Researcher: A helix serine, bordered by a glycine and a patch of leucines, marks this site on a DUF4269 domain-containing protein from Sphingobacterium. The binder is a 65-residue minibinder.

Target sequence: MHLPNFEDIAYLQSGSPLQQQAYAILRDFRVMEILQDFNPILIGTIPLDIAIANSDLDIACEVYDLQLFADHVAKHFARFNAYQFNRKWIREKEVGIVNFILMGIPVELYGEGRPVPEQYGYRHLVVEAKLLASGGEGLKREVIRLKEQGLKTEPAFAQALNLEGDPYENILLLV

Starting binder: NSSERAEKLRNMLVVLYLLIEKGNEGAVKQIMKKIRKKMGLTPDQLKKAIKEFMKEMEDADEDDQ

Co-folded model of the target and the binder:
């Protein structure tokens, strides 16, 4: 089973209509190029093709200097609607979270001081992609159905797969 | 209904498949016991289902090559 190269958004060009729209928006506004010094990777439901209504563009970034990141993202993205930059403590690390709306689609940038492949968001993307590749359309439909009922992505996978415990931790044990 | 039951079994076999690929024998045994209890399967019925699922995954990998 083969997974796309998630480090490069080119795979979106041949995907679903929403994936193709995401590709065009990211290209036209040069989002990944603007973020290139932070090793950006598109994560979340759009790469997995399990997005439902109100889906976001989620981009994980490698960020060791939050002020440098804040200044850079403000320079390029503060002109967009609903722009916010917040510092938060998540899992005992200070992170930067950027939100704005781009062509009607919410965008979230997540900056954490470690390589993106080590971040929870990327690790979830990879295991969920493997699960969908093995589970096929049946698993995909069930995950989408559960998300439409209000579950977040990892809880939806855990319920569809009958996994117990903390879905955000226990799904990672499958790889 | 029988279609929903078959899909539920298949999804649980996806978890088992990934654990087998990882080589986690303890987790494989735990998940096999859970599948049998949840789906009401005998050990032989589960072994047959696993064999069929593994063959399906191997055939898919060969087609991707």
């Amino acid at each position: 089973m083969h997974l796309p190269n998630f480090e490069d958004i080119a795979y979106l060009q041949s995907g679903s209509p929403l994936q193709q729209q995401a590709y065009a928006i990211l290209r036209d506004f040069r989002v990944m190029e603007i973020l290139q010094d932070f090793n950006p990777i598109l994560i979340g439901t759009i790469p997995l093709d399990i997005a439902i209504a109100n889906s976001d563009l989620d981009i994980a970034c490698e960020v060791y200097d939050l002020q440098l990141f804040a200044d850079h993202v403000a320079k390029h993205f503060a002109r967009f609607n609903a722009y916010q930059f917040n510092r938060k403590w998540i899992r005992e690390k200070e992170v930067g979270i950027v939100n704005f709306i781009l062509m009607g689609i919410p965008v979230e940038l997540y900056g954490e001081g470690r390589p993106v492949p080590e971040q929870y968001g990327y690790r979830h993307l990879v295991v969920e992609a493997k699960l969908l590749a093995s589970g096929g359309e049946g698993l995909k439909r069930e995950v989408i159905r559960l998300k439409e009922q209000g579950l977040k992505t990892e809880p939806a996978f855990a319920q569809a797969l009958n996994l117990e415990g903390d879905p955000y931790e226990n799904i990672l044990l499958l790889v | 209904n029988s279609s929903e039951r078959a899909e539920k079994l298949r999804n649980m076999l996806v978890v088992l498949y990934l654990l087998i690929e990882k080589g986690n024998e303890g987790a494989v045994k735990q998940i096999m016991k859970k599948i049998r209890k949840k789906m009401g399967l005998t050990p032989d019925q589960l072994k047959k289902a696993i064999k069929e699922f593994m063959k399906e995954m191997e055939d898919a990998d060969e087609d991707d090559q």

Modeller: All structures and shifts in binding discussed here are computed, not measured.

Researcher: Binder D61, on helix 3, hydrogen-bonds to the backbone of target M1. Would D61E make the complex more or less stable?

Modeller: About equally stable, by prediction, so the start remains the baseline. The longer acid keeps the bond and rests against M1, apparently adding little.

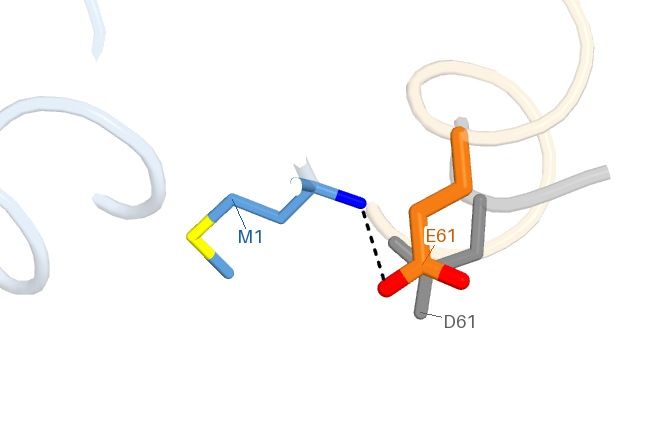
D61E beside target M1, with the old side chain gray, the new one orange and target residues blue. Each close-up shows one of several predicted models, with close polar atoms joined by dashes; a bond that most other predictions lack is treated as absent in the text.

Researcher: Binder Y17 grazes target M1 and S134, and binder F53 grazes S134. Does binding rise after Y17F+F53I?

Modeller: No, predicted binding falls sharply, and no reliable pose emerges. Such faint contacts don't explain it; these aromatics may support the binder's fold.

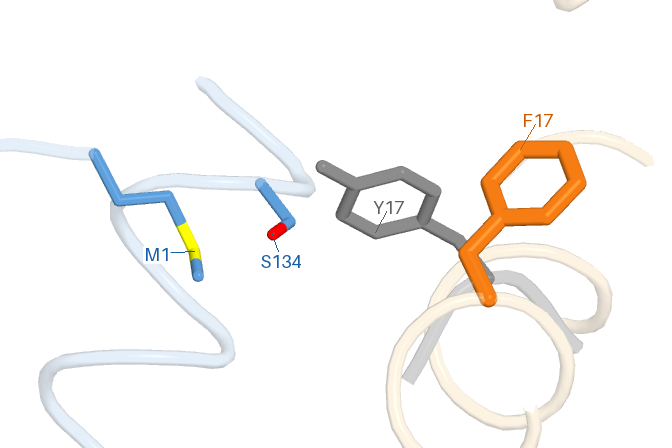
Y17F with target M1 and S134.

Researcher: Binder L19 touches target L174, while binder K22 touches V175 and bonds to the L173 and V175 backbones. What's the verdict on L19R+K22Q?

Modeller: Unfavourable, with weaker predicted binding. R19 bonds to the L173 backbone and contacts L173 and L174. Q22 keeps the bonds but loses the V175 packing, and binder V14 leaves target L131. Lost packing may outweigh the gains.

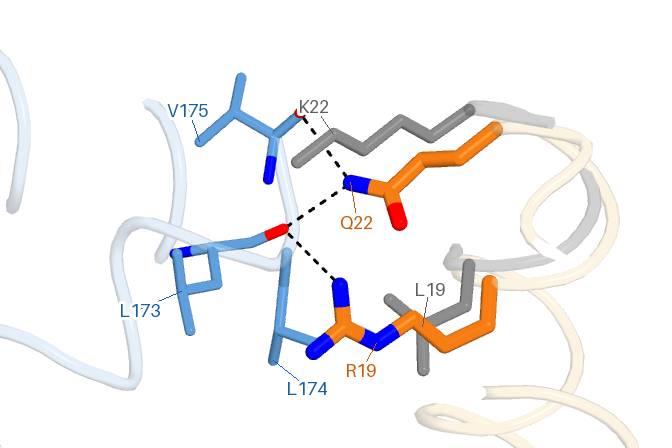
L19R+K22Q with target L173, L174 and V175.

Researcher: Binder R10, on helix 1, bonds to the backbone of target S134 and G135. Is R10I an upgrade or a downgrade?

Modeller: A large predicted downgrade, with no dependable placement. Isoleucine's side chain cannot donate hydrogen bonds, which may be why.

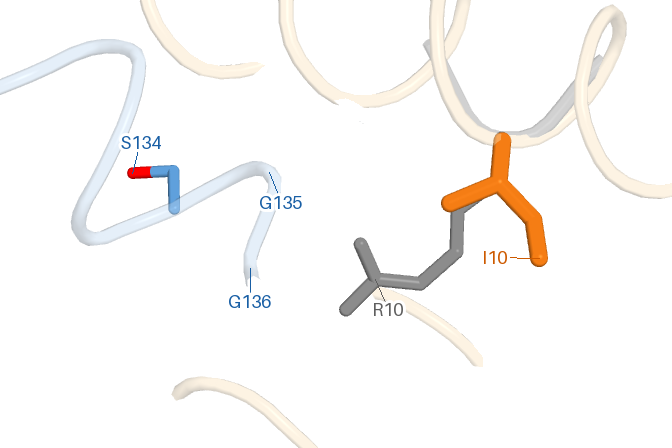
R10I laid onto the baseline pose, with target S134, G135 and G136.

Researcher: Binder K22 holds the target's L173 and V175 backbones, and binder D61 that of M1. Where does K22E+D61E belong: stronger binder, weaker binder or no change?

Modeller: Weaker binder, as modelled. E61 keeps its bond, while E22 touches V175 without bonding. Since D61E alone is neutral, K22E is the likely cause: glutamate cannot donate to backbone carbonyls.

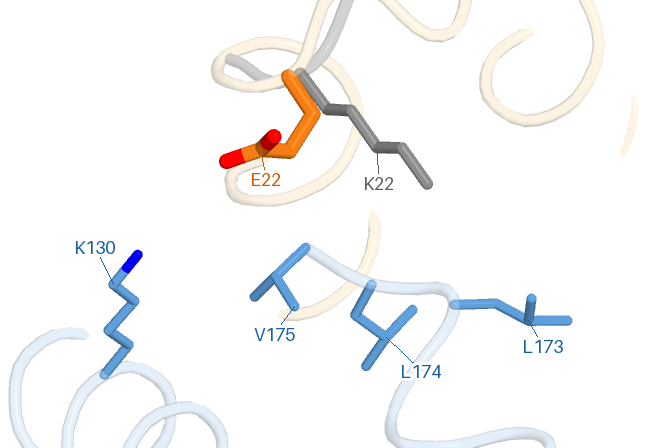
K22E with target K130, L173, L174 and V175.

Researcher: Binder L18, on helix 1, sits against target L131 and L174. Would L18I make the complex more or less stable?

Modeller: Far less stable in the prediction, with no settled pose. Isoleucine is similarly hydrophobic, so its branching near the backbone may be the problem.

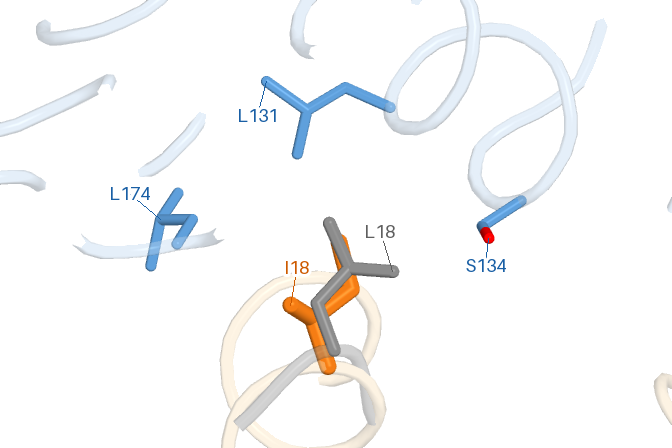
L18I with target L131, S134 and L174.

Researcher: Binder V14 lies against target L131, S134 and G135, and binder L19 against L174. Does V14R+L19E raise binding?

Modeller: No, computed binding drops steeply, and placement is uncertain. Both changes put charge on largely nonpolar surface, so either could be responsible.

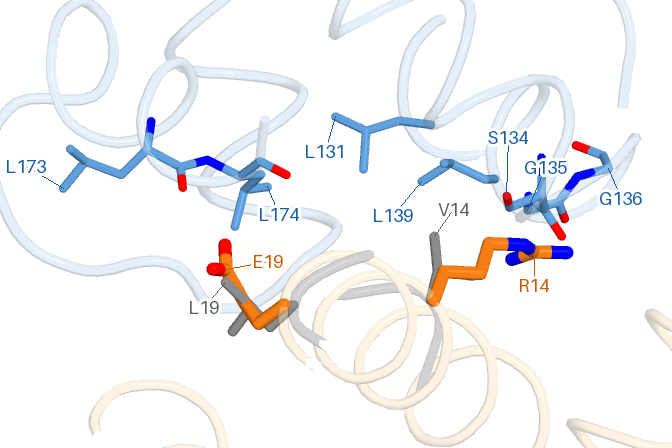
V14R+L19E laid onto the baseline pose, with target L131, S134, G135 and L174.

Researcher: Binder R10 bonds to target S134 and G135, binder N11 skims L139, A160 and L161, and binder M57 touches S134. Your verdict on R10L+N11M+M57W?

Modeller: Very unfavourable for predicted binding, with no trustworthy pose. Losing arginine echoes R10I, though the other changes may contribute.

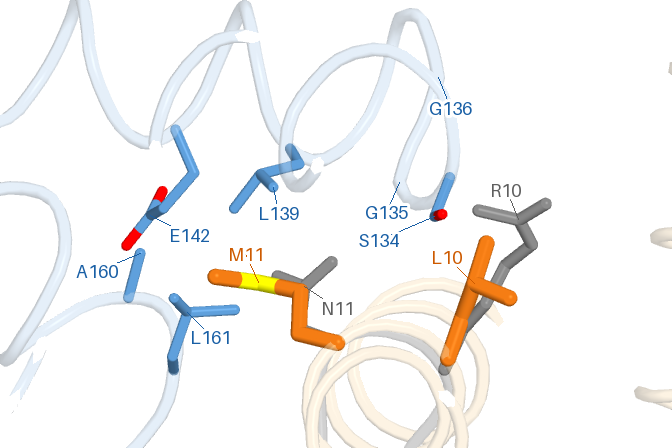
R10L+N11M laid onto the baseline pose, with target S134, G135, A160 and L161.

Researcher: Back to binder L18, against target L131 and L174. Is L18V an upgrade or a downgrade?

Modeller: A steep downgrade in the model, again without a clear pose. Valine shares isoleucine's early branching, suggesting that this patch prefers leucine's shape.

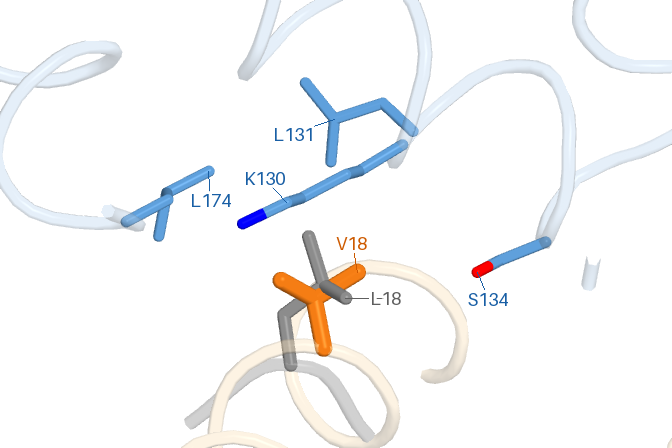
L18V with target K130, L131, S134 and L174.

Researcher: Binder E7, early in helix 1, forms a salt bridge with target R141. Is E7Q stronger, weaker or no different?

Modeller: A stronger predicted binder, and the new baseline. Q7 trades the bridge for contact with target G138. Binder N11 now bonds to target E142 and meets L161, though binder M12 leaves N162. Removing a negative charge near E142 may let the helix settle better.

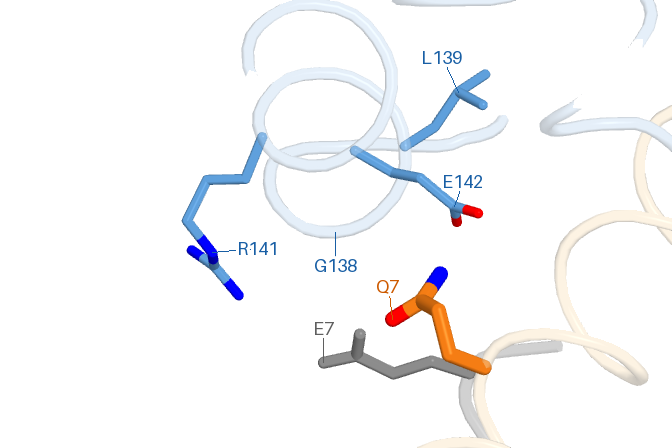
E7Q with target G138, L139, R141 and E142.

Researcher: Binder Y17 only brushes target S134. Would Y17V leave the complex more or less stable?

Modeller: Much less stable, as computed. V17 makes no lasting target contact. So slight a lost contact hardly explains this; valine may suit the helix poorly.

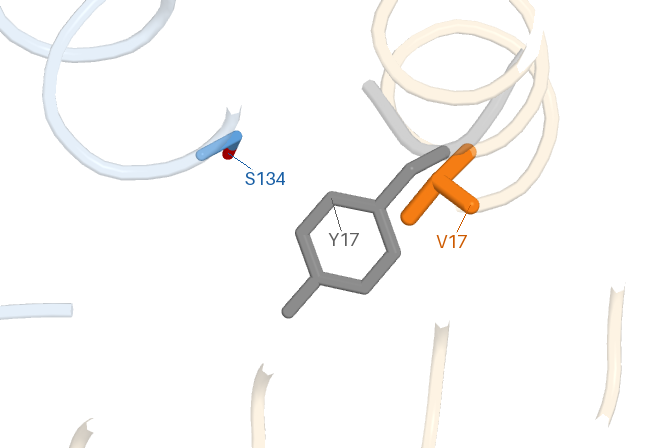
Y17V with target S134.

Researcher: Binder V14 touches target L131 and S134. On binder helix 3, D44 has no lasting contact and D64 grazes target H2. Does binding rise with V14T+D44A+D64A?

Modeller: Yes, predicted binding rises, and all three join the baseline. T14 adds target G135, A64 rests on H2, A44 stays clear, and binder Y17 gains M1. Threonine offers valine's size with a hydroxyl, perhaps suiting this partly polar spot, but no change is isolated.

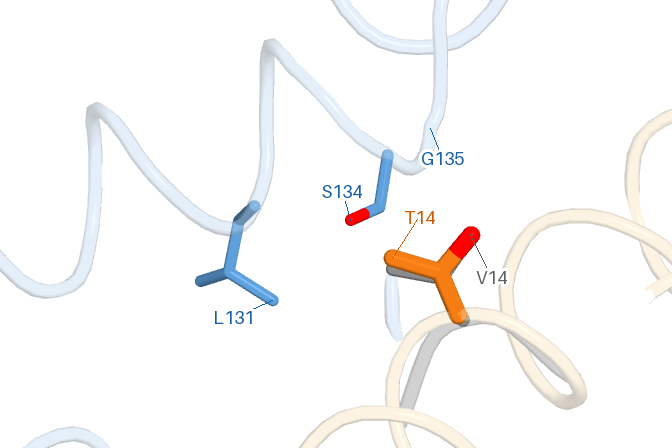
V14T with target L131, S134 and G135.

Researcher: Binder L18 contacts target L131 and L174, binder K22 holds L173 and V175, and binder K38 grazes N162. What's the verdict on L18I+K22L+K38M?

Modeller: Unfavourable, with far weaker modelled binding. I18 adds target K130, L22 touches L174 and V175, and M38 meets N162. But K22's backbone bonds vanish and binder Y17 leaves M1. Extra hydrophobic contact seemingly cannot replace shape and hydrogen bonding.

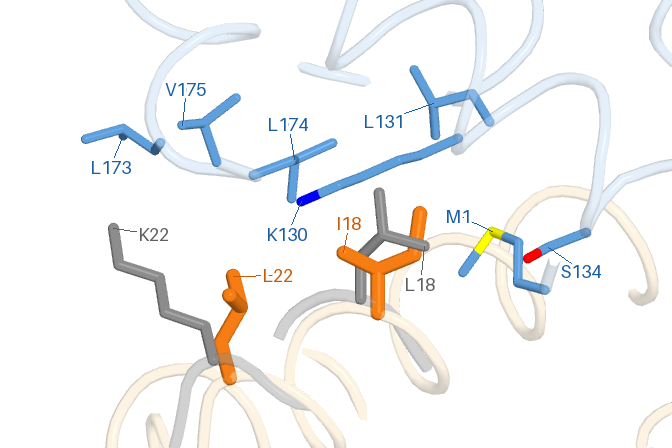
L18I+K22L with target K130, L131, L173, L174 and V175.

Researcher: Binder K8 has no steady partner, and binder M57 rests on target S134. Is K8M+M57Q an upgrade or a downgrade?

Modeller: A predicted upgrade, and both enter the baseline. M8 reaches target N162, Q57 keeps the packing and bonds to S134's side chain and backbone, and binder V15 gains L174. An amide plausibly suits the serine, though either change could carry the gain.

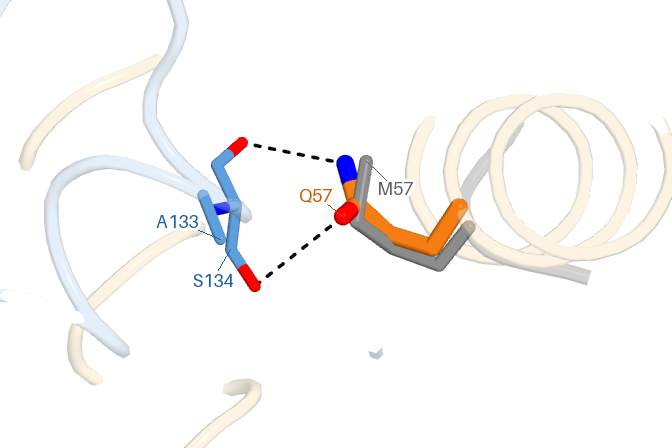
M57Q with target A133 and S134.

Researcher: Binder Y17 now lies against target M1 and S134, binder D61 bonds to M1, and binder A64 touches H2. Is Y17L+D61W+A64Q stronger, weaker or unchanged?

Modeller: A far weaker binder, by prediction. W61 bonds to and rests on H2 instead, L17 and Q64 only graze the target, and binder K34 loses its salt bridge to target E164. Losing tyrosine is a plausible cause, given Y17V.

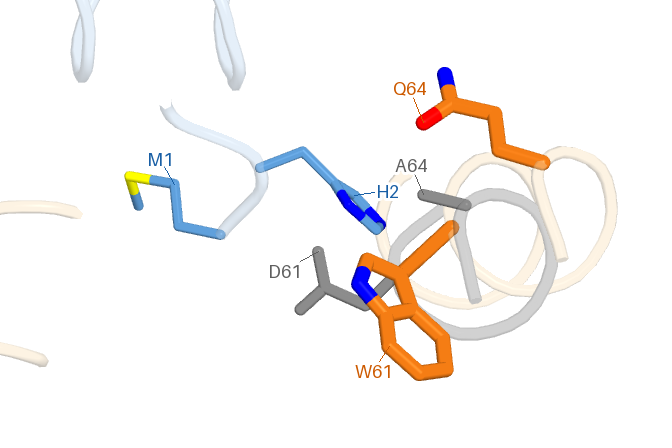
D61W+A64Q with target M1 and H2.

Researcher: Binder Q7 touches target G138, binder L18 meets L131 and L174, and binder D61 bonds to M1. Would Q7F+L18F+D61S make the complex more or less stable?

Modeller: Far less stable, as modelled. F7 keeps G138 and F18 spreads onto target K130, S134 and V175, but S61 loses the bond. Binder M8 leaves N162, and binder N11 loses its E142 bond and A160 packing. The bulky rings may displace helix 1.

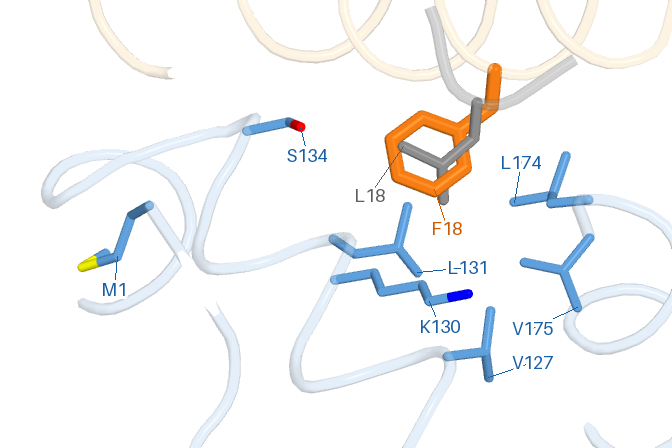
L18F with target K130, L131, S134, L174 and V175.

Researcher: Binder K38, on helix 2, now leans on target N162. Does K38N raise binding?

Modeller: No, predicted binding falls. N38 scarcely reaches N162. Binder K34 moves onto N162 and loses its E164 bridge, while binder M8 leaves N162. Lysine's length may keep these neighbours arranged.

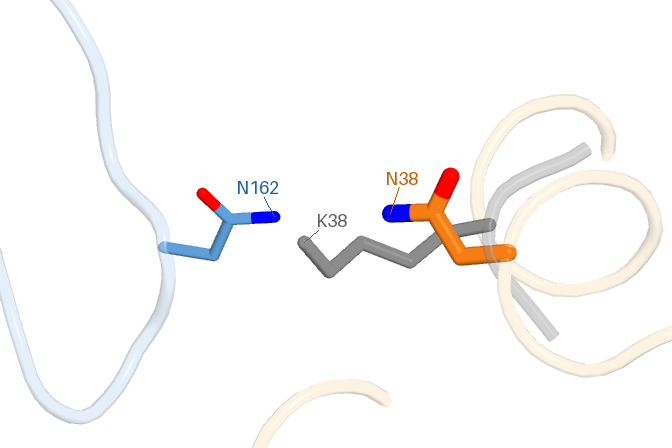
K38N with target N162.

Researcher: Binder N11 bonds to target E142 and the A160 backbone, binder V15 touches L161, L163 and L174, and binder K34 pairs with E164. Your verdict on N11F+V15T+K34Y?

Modeller: Strongly unfavourable for computed binding, with no credible pose. The variant removes hydrogen-bonding and charged partners and puts a hydroxyl among leucines; any of these could hurt.

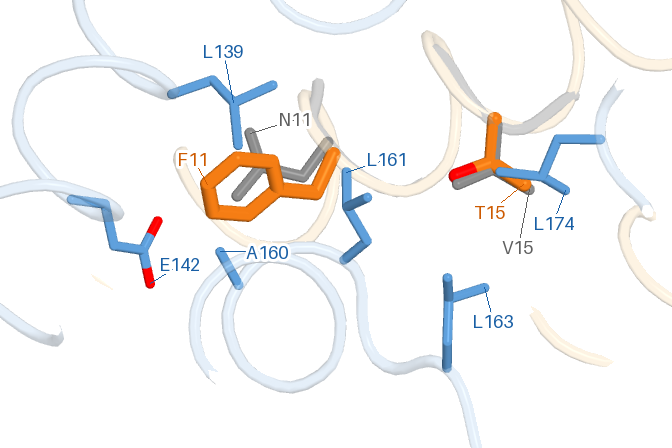
N11F+V15T laid onto the baseline pose, with target E142, A160, L161, L163 and L174.

Researcher: Binder K38 touches target N162, binder Q57 bonds to S134, and the binder's terminal Q65 grazes H2. Is K38F+Q57L+Q65R an upgrade or a downgrade?

Modeller: A large predicted downgrade. F38 only skims N162, L57 touches S134 without bonding, and R65 finds no steady partner. The K34 bridge goes, as does packing by binder N11 on A160 and V15 on L174. Lost polar contacts probably contribute.

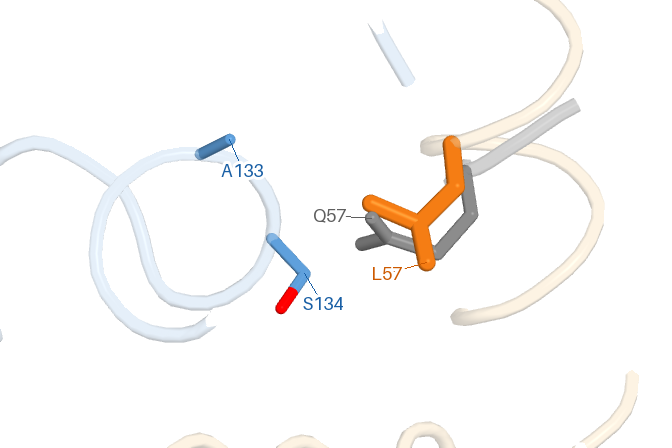
Q57L with target A133 and S134.

Researcher: Which design comes out best?

Modeller: The one carrying E7Q+K8M+V14T+D44A+M57Q+D64A, predicted to bind far better than the start, with a confidently modelled interface.

Final binder: NSSERAQMLRNMLTVLYLLIEKGNEGAVKQIMKKIRKKMGLTPAQLKKAIKEFMKEQEDADEDAQ

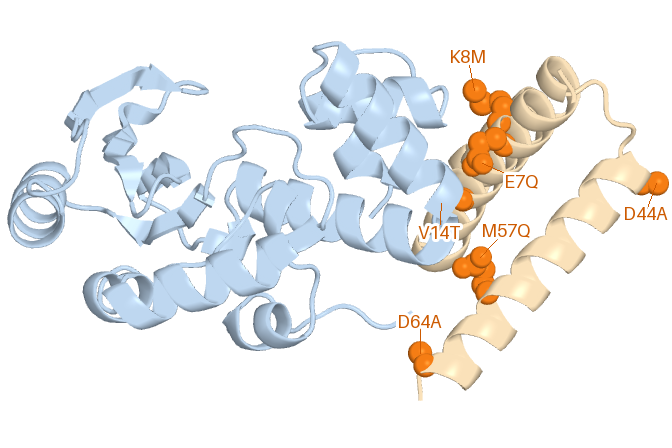
The whole final complex, with the target pale blue, the binder pale orange and side chains that differ from the start as orange spheres.

Researcher: What does this target want from a binder?

Modeller: The predictions favor a hydrophobic face on helix 1, with binder V15, L18 and L19 against the target's leucines and a small residue such as threonine at 14. They prefer glutamine to glutamate at 7, and keep R10 and Y17, although R10 shows no steady contact in the final model.

Around that face they favor polar partners: binder N11 for target E142 and A160, K22 for the L173 and V175 backbones, K34 for E164, Q57 for S134, and either acid at 61 for M1. Binder M8, M12 and K38 lay long side chains on target N162, and binder A64 meets H2.

They disfavor isoleucine or valine at 18, isoleucine at 10, valine at 17 and asparagine at 38. With less certainty, because the changes come in groups, they also warn against charge at 14 or 19, a ring at 18, and trading hydrogen bonds for hydrophobic bulk.